# Designing a minibinder against a Flavobacteriaceae deacetylase PdaC domain-containing protein

Target sequence: MIFSCKKDVKLDFEEQNIEQTANAIVEINYPKAKGTKNVAESINSTLENFIANEINMSEDVVKSVTLNEAIKGFDNEFKTFKKDFENVTQQWKASVNAEVIYESSKIICFSVNTYLDTGGAHGNSHVTFLNFDAQTGKLLKQNDLIKTPEDFKKIAEEYFLKEAEPINNGDNLEDYFFGEGFKLPENIGFNENGIILLYNVYEIASYVQGVTEFTIPYAEANPYLKIEQ

Starting binder sequence: SELEKLLERLLFYIGEFFDMRSRKKLFARVHRLFRFVKKRDESGGVDPEEIVERVREVAEEIREAFRNSGRYDEELAEILDRLEEAAAR

Computed backbone of the complex, before any changes:
Amino acid sequence: MIFSCKKDVKLDFEEQNIEQTANAIVEINYPKAKGTKNVAESINSTLENFIANEINMSEDVVKSVTLNEAIKGFDNEFKTFKKDFENVTQQWKASVNAEVIYESSKIICFSVNTYLDTGGAHGNSHVTFLNFDAQTGKLLKQNDLIKTPEDFKKIAEEYFLKEAEPINNGDNLEDYFFGEGFKLPENIGFNENGIILLYNVYEIASYVQGVTEFTIPYAEANPYLKIEQ
Amino acid sequence: SELEKLLERLLFYIGEFFDMRSRKKLFARVHRLFRFVKKRDESGGVDPEEIVERVREVAEEIREAFRNSGRYDEELAEILDRLEEAAAR
Repeated sequence: MIFSCKKDVKLDFEEQNIEQTANAIVEINYPKAKGTKNVAESINSTLENFIANEINMSEDVVKSVTLNEAIKGFDNEFKTFKKDFENVTQQWKASVNAEVIYESSKIICFSVNTYLDTGGAHGNSHVTFLNFDAQTGKLLKQNDLIKTPEDFKKIAEEYFLKEAEPINNGDNLEDYFFGEGFKLPENIGFNENGIILLYNVYEIASYVQGVTEFTIPYAEANPYLKIEQ
Repeated sequence: SELEKLLERLLFYIGEFFDMRSRKKLFARVHRLFRFVKKRDESGGVDPEEIVERVREVAEEIREAFRNSGRYDEELAEILDRLEEAAAR
């Protein structure tokens, strides 16, 4: 064989749709990996546990909660909440939508959008990027992705200042990040054009109410990556 | 009880101010505390010192989350002060 002799991992994704309306509303949509068994199982186990914990109304991450357990738990928590408070009119809703936003021979990036409405004036959304090693199915952390974090932070800051929404009325970077200076976002992902840096609501400052995101092209980002794209 | 009413108000304020991850965690803690206080109010079988300690712990965690957000809210601060006062009585 002229090409690599390494065993190729092959994955397909089958959409899973779970809708339950009981006391509360739960909607879950995510791609389930099929194909190379150990890789697919590793991805699915991690993704399904992550989704379960997004819905789980416990104080801490639960290491072995299933999707079914989390759905039942959310419904029961609302039932208890409704019982505890006389004038509850707002039905709770949890909505999780995951999708594959990037797939290469090296990395598979999921975007997970979580929406929770547990009462109050409005619900809340949160975006999470989950990056998997495409050959092993293992979840990659920032340390697995970024070769030189301090150098990467500098180029990321340059892009933040150029590409993020402008600071009104001459505000400077010290007004962002709670006076601590520029920080990399919690969520770093991949798309066809480059590395996505995404800050969720309130991550930059208490008054920043929207998602802030920008992309660093691969040509400029690759020197800083452990796994080049 | 006053403690129950203050905890109910606090649950509403958590829904207004914090990011989803902080909101979810704090909501669960406050709701669990509410049920614990309700058990005291209904049966009296709860250690008074444990209520004071739990209220203090929850209040401090919310104050820390509030400081980290860079926002100040006088009503939230007052609710937390009143919670600790009510728990100590």

All structures and binding outcomes here come from a model, and none is measured.

## Design 1: R29H

Q: Suppose R29H is introduced into the starting binder, the initial reference. What happens to predicted binding?

A: It decreases. On binder helix 2, R29 forms a salt bridge with target E59. Histidine packs and hydrogen-bonds there but loses the bridge, probably because it is shorter and mostly uncharged. The bridge from binder K38 to target D84 also disappears.

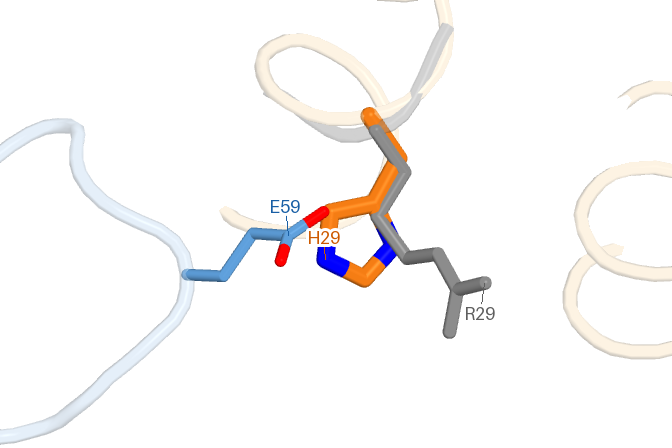
R29H beside target E59, with the old side chain gray, the new one orange and target residues blue. Throughout, dashed lines are the polar contacts of just the one model drawn; the text follows the consensus of the predictions, so the two can differ.

## Design 2: M20F

Q: Does M20F undermine what the reference already does well against the target?

A: No, it is predicted to build on it. In helix 2, methionine and phenylalanine both pack against target T114, L116, N124 and H126. With the partners unchanged, the likely advantage is that a broad, rigid ring fills this site better. This design becomes the reference.

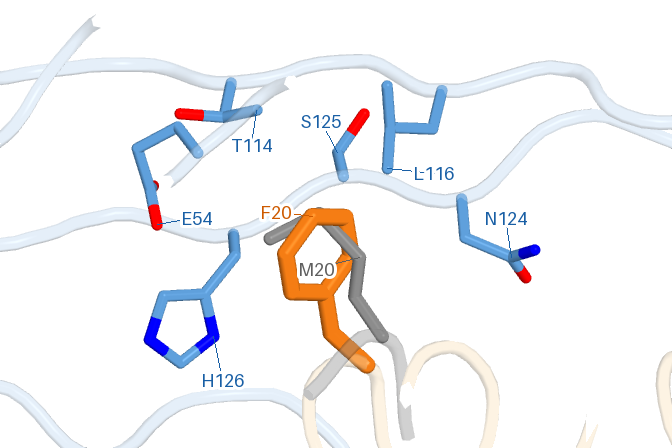
M20F with target T114, L116, N124 and H126.

## Design 3: F18Y, R23A, F27M

Q: Does the design with F18Y, R23A and F27M outperform the reference at binding?

A: No, it is predicted to underperform. In helix 2, F27 rests against target M57, F81 and W92, whereas methionine only grazes target T118. Alanine gives up R23's hydrogen bond and packing with target N124. Loop position 18 stays marginal. Either loss could be responsible.

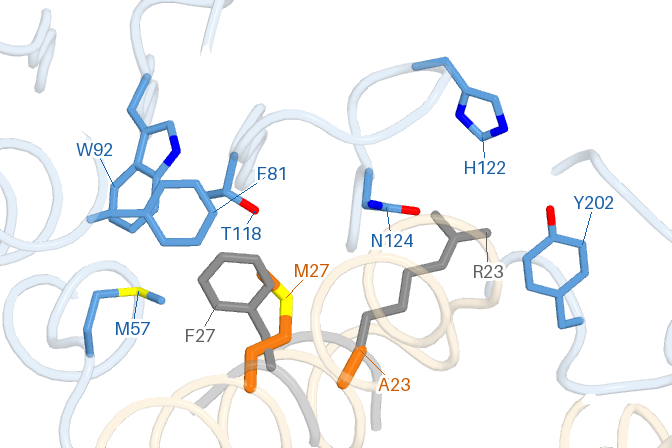
F27M and R23A with target M57, F81, W92, T118 and N124.

## Design 4: F27K

Q: What does F27K do to the interaction with the target?

A: It loosens the modelled interaction. Lysine hydrogen-bonds to target T118 and the G119 backbone but abandons target M57, F81 and W92. These polar bonds apparently cannot replace a ring nestled among hydrophobic side chains.

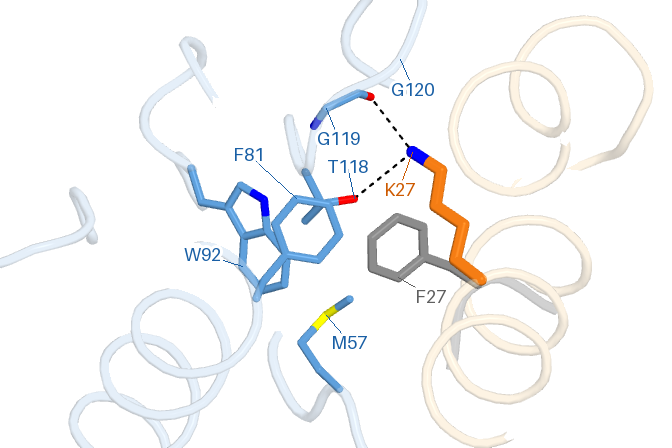
F27K with target M57, F81, W92, T118 and G119.

## Design 5: R35I

Q: If the R35I design were built, would it beat the reference at binding?

A: Probably not; it is predicted to fall short. R35, in helix 2, packs against target T80 and D84 and forms a salt bridge with the latter. Isoleucine only brushes that aspartate, suggesting that this position benefits from length, positive charge or both.

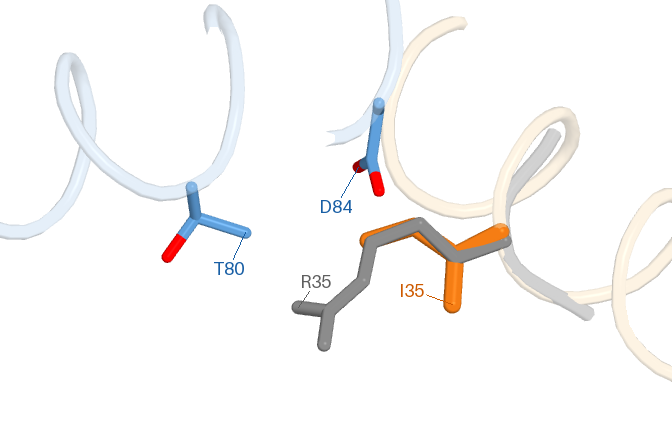
R35I with target T80 and D84.

## Design 6: H31Y

Q: What is the expected affinity change for H31Y?

A: An increase. H31, in helix 2, packs against target T80 and F81 and hydrogen-bonds to target D84. Tyrosine retains that bond, adds one to the target's F81 backbone, and packs against target E77, F81, D84 and F85. A larger ring with a hydroxyl seems well suited to this mixed aromatic and acidic surface. This design becomes the reference, carrying M20F and H31Y.

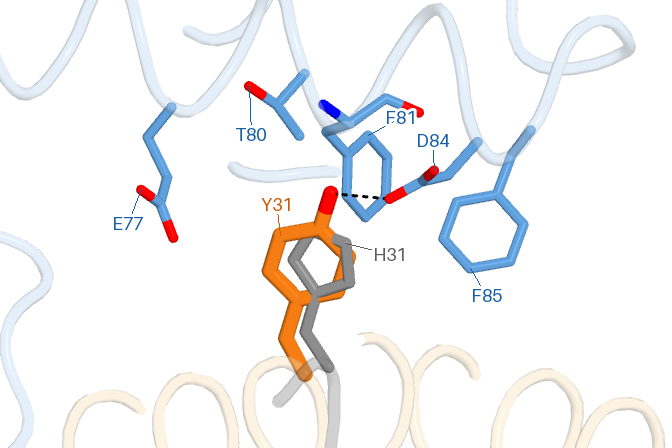
H31Y with target E77, T80, F81, D84 and F85.

## Design 7: F27I, A28Y, R29N

Q: Suppose F27I, A28Y and R29N are introduced together. What happens to predicted binding?

A: It decreases sharply. Isoleucine loses F27's packing against target M57, F81 and W92. Tyrosine extends position 28's contact from target E59 to M57 and S58, while asparagine, like R29, lies against target E59. Binder Y31 also loses some packing. Removing the F27 ring is a plausible cause, given F27K, but the effects cannot be separated.

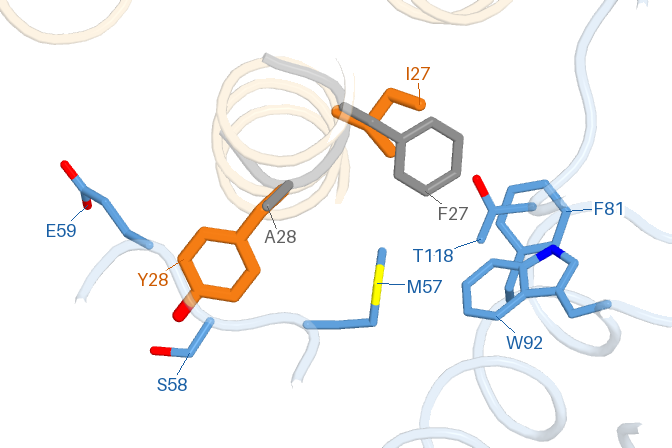
A28Y and F27I with target M57, S58, E59, F81 and W92.

## Design 8: E16D, D19N, R29K

Q: Do E16D, D19N and R29K undermine the reference's hold on the target?

A: No, the design is predicted to keep pace. Aspartate loses the faint contact that E16, in helix 1, makes with target A121 and Y202. Loop residue 19 goes from packing against target Y202 to skimming it. Lysine forms a salt bridge with target E59, where R29 currently only packs. These changes may be minor or may cancel, and the reference stays.

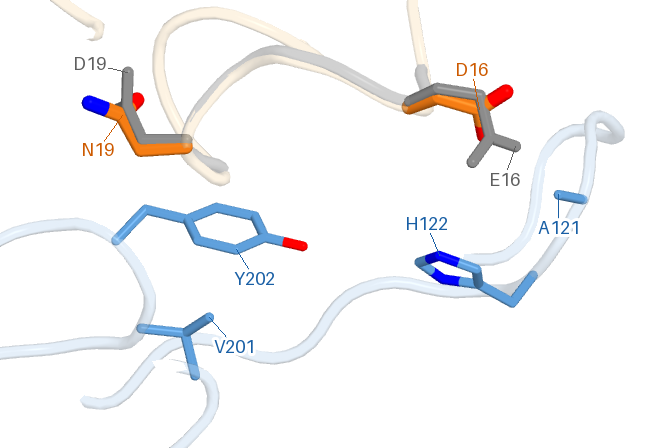
E16D and D19N with target A121, V201 and Y202.

## Design 9: F34Y

Q: Does the F34Y design outperform the reference at binding?

A: No, they are predicted to perform alike. Either ring at this helix 2 position packs against target D84 and F85, and the hydroxyl finds no steady partner. The reference keeps F34.

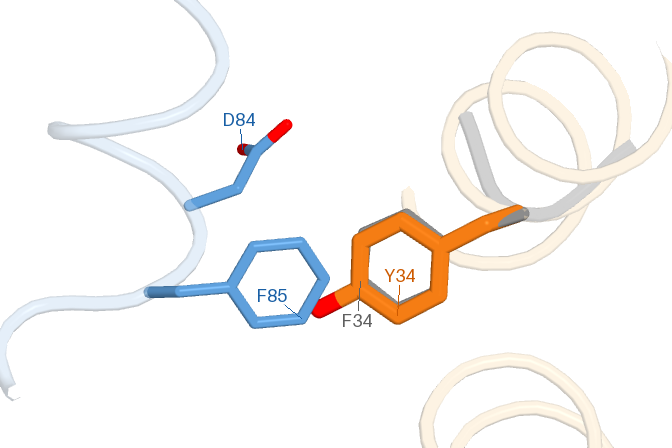
F34Y with target D84 and F85.

## Design 10: F12Y, R23M, R32K

Q: What do F12Y, R23M and R32K do to the interaction?

A: Nothing notable; the modelled interaction holds. In helix 1, tyrosine keeps F12's contact with target F81 but trades target F85 for G119. Methionine packs against target N124 as R23 does. Lysine forms a salt bridge with target E59, which R32 only grazes. The combination appears tolerated but is not adopted.

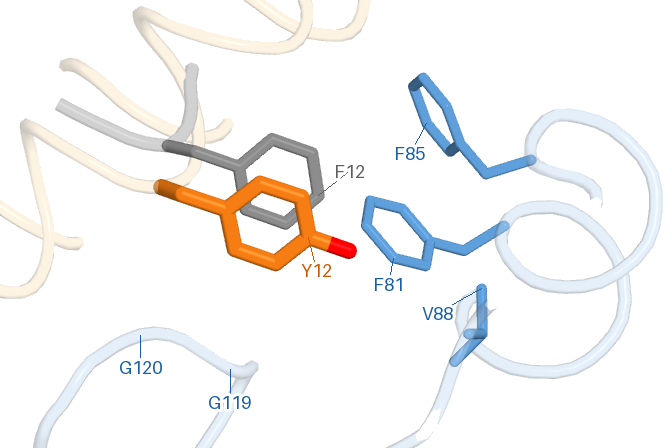
F12Y with target F81, F85 and G119.

## Design 11: F17L

Q: If the F17L design were built, would it beat the reference at binding?

A: Probably not; they are predicted to be even. Neither side chain at this helix 1 position makes lasting contact with the target, which likely explains the tie. F17 stays.

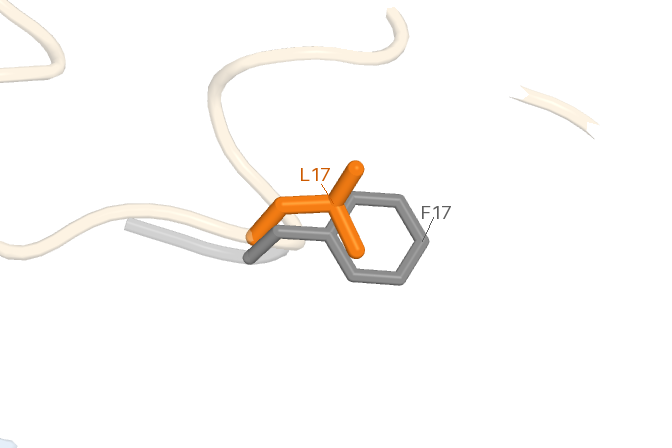
F17L, with no target residue close enough to draw.

## Design 12: K25R

Q: What is the expected affinity change for K25R?

A: None to speak of. Both residues are positively charged, and both make only glancing contact with target E59 from helix 2. The reference keeps K25.

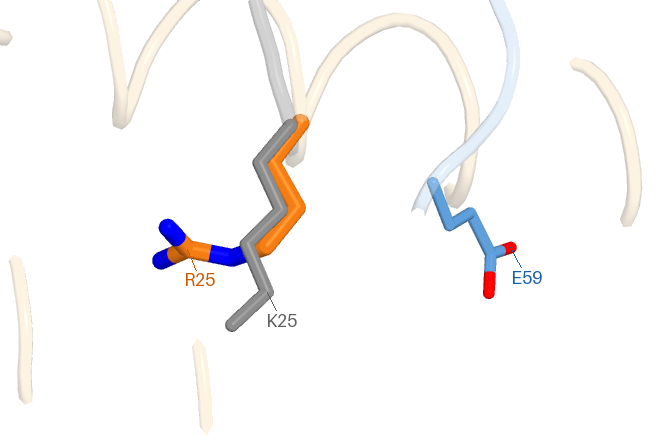
K25R with target E59.

## Design 13: E8D

Q: Suppose E8D is introduced. What happens to predicted binding?

A: It decreases. Both acidic residues pack against target F85 from helix 1, so their own contacts do not explain the result. Nearby, binder F12 loses its packing against target F81 and F85. Aspartate is shorter and less favorable in helices, so it may disturb how this segment sits.

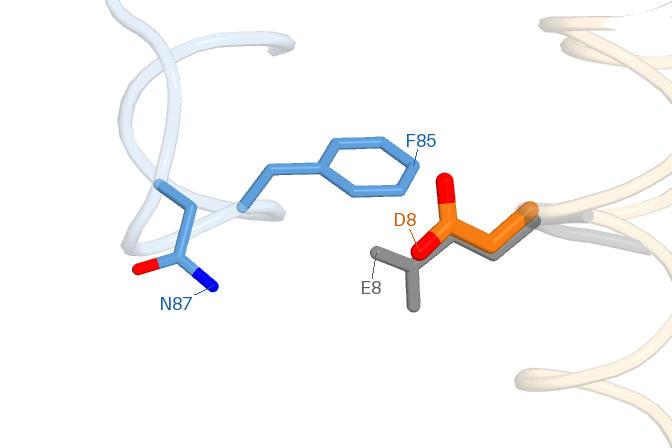
E8D with target F85 and N87.

## Design 14: R35V

Q: Does R35V undermine what the reference does well?

A: Yes, it is predicted to undermine it. R35 now only skims target T80 and D84, and valine skims the aspartate alone, a difference too small to explain much. Like isoleucine, valine is uncharged and beta-branched, so lost electrostatic attraction or a less stable helix could account for both results.

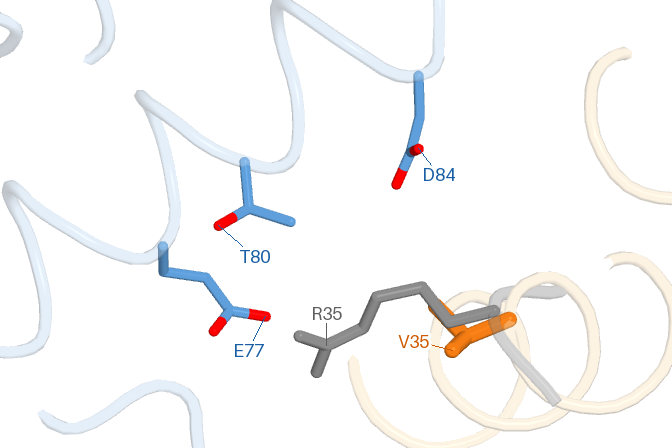
R35V with target E77, T80 and D84.

## Design 15: K24F, R29G, K38N

Q: Does the design with K24F, R29G and K38N outperform the reference at binding?

A: No, it is predicted to underperform by a wide margin. K24 hydrogen-bonds to the backbone of target N53 and N56. Phenylalanine packs against target I55, N56, M57 and L116 but cannot make those bonds. Glycine loses R29's contact with target E59, and asparagine loses K38's salt bridge with target D84. Removing three positive charges from helix 2 probably suits this acidic surface poorly, though each substitution's share is unknown.

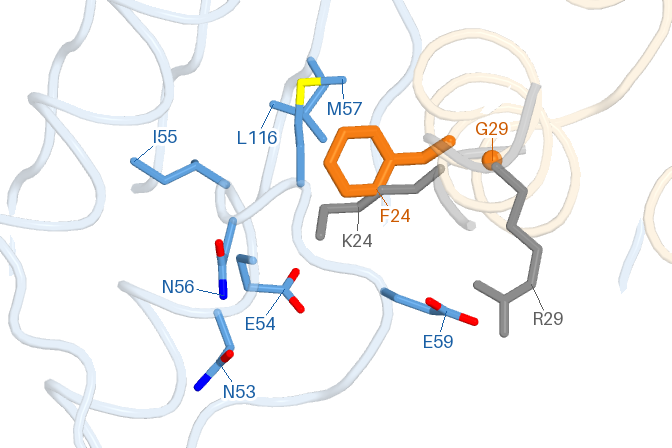
K24F and R29G with target N53, N56, M57, E59 and L116.

## Design 16: N68E

Q: What does N68E do to the interaction with the target?

A: Very little; the modelled interaction holds. Both residues at this helix 3 position merely brush target F178, presumably too lightly for the added charge to matter. N68 stays.

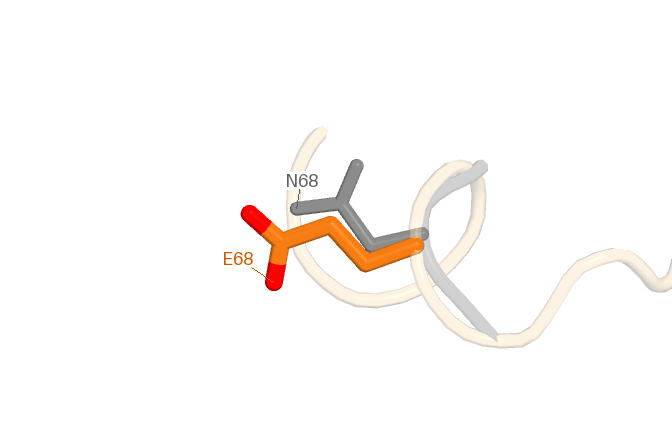
N68E, with no target residue near enough to be shown.

## Design 17: G15I, R23M, F34Y

Q: If the design with G15I, R23M and F34Y were built, would it beat the reference at binding?

A: Most likely yes, according to the prediction. G15, in helix 1, has no steady target contact, whereas isoleucine packs against target F81 and G119. Position 23 still lies against target N124, and position 34 against target D84 and F85. New hydrogen bonds join binder E16 to the target's A121 backbone, and the binder backbone at F18 and F20 to target N124.

F34Y alone and R23M in another combination leave predicted binding level, which hints that isoleucine helps by filling a gap. G15I is never tested alone, however, so the gain belongs to the combination. All three substitutions enter the reference.

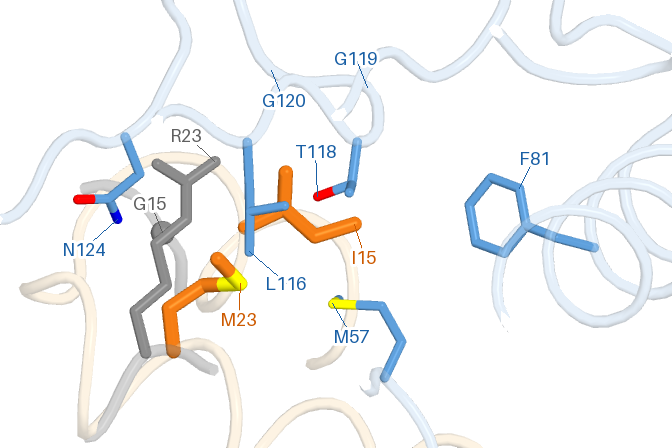
R23M and G15I with target F81, G119 and N124.

## Design 18: R32K

Q: What is the expected affinity change for R32K?

A: Essentially none. In the current reference, R32 forms a salt bridge with target E59 from helix 2, and lysine does the same. Either positive side chain seems adequate, and R32 stays.

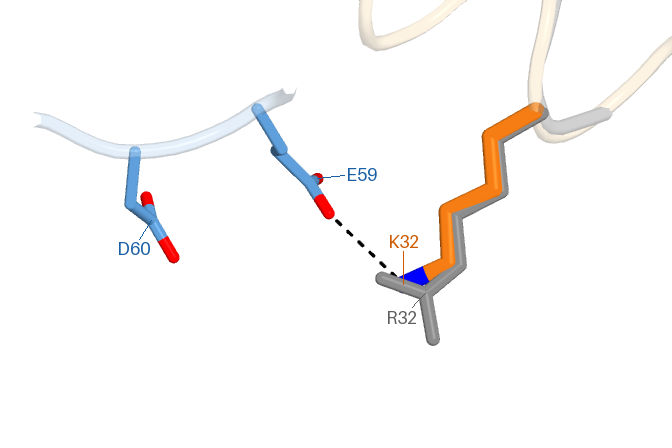
R32K with target E59 and D60.

## The resulting binder

Design 17 is the best overall, carrying G15I, M20F, R23M, H31Y and F34Y. It is predicted to bind far better than the starting binder, with a confidently modelled interface.

Final binder sequence: SELEKLLERLLFYIIEFFDFRSMKKLFARVYRLYRFVKKRDESGGVDPEEIVERVREVAEEIREAFRNSGRYDEELAEILDRLEEAAAR

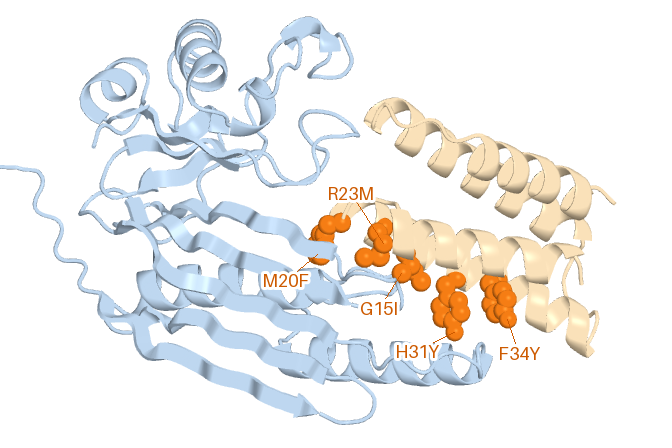
The whole final complex, with the target pale blue, the binder pale orange and side chains that differ from the start as orange spheres.

## What this target wants from a binder

The predictions favor an interface carried by aromatic residues on binder helix 2: phenylalanine at 20 against target T114, L116, N124 and H126; phenylalanine at 27 against target M57, F81 and W92; and tyrosine at 31, packing and hydrogen-bonding around target F81 and D84. Position 34 accepts phenylalanine or tyrosine. Helix 1 adds packing against target F81 and F85 through binder E8, L11, F12 and I15, though isoleucine's benefit appears only in combination.

Around this core, the predictions favor long, positive side chains. Binder R21 pairs with target E54, R29 and R32 with target E59, and R35 and K38 with target D84, while binder K24 bonds to the target backbone. Lysine can serve at 32, and the substitutions tried at 17, 25 and 68 make little difference.

The predictions argue against giving up the ring at binder position 27, placing isoleucine or valine at 35, using histidine at 29, shortening E8 to aspartate, or stripping the positive charges from 24, 29 and 38 together.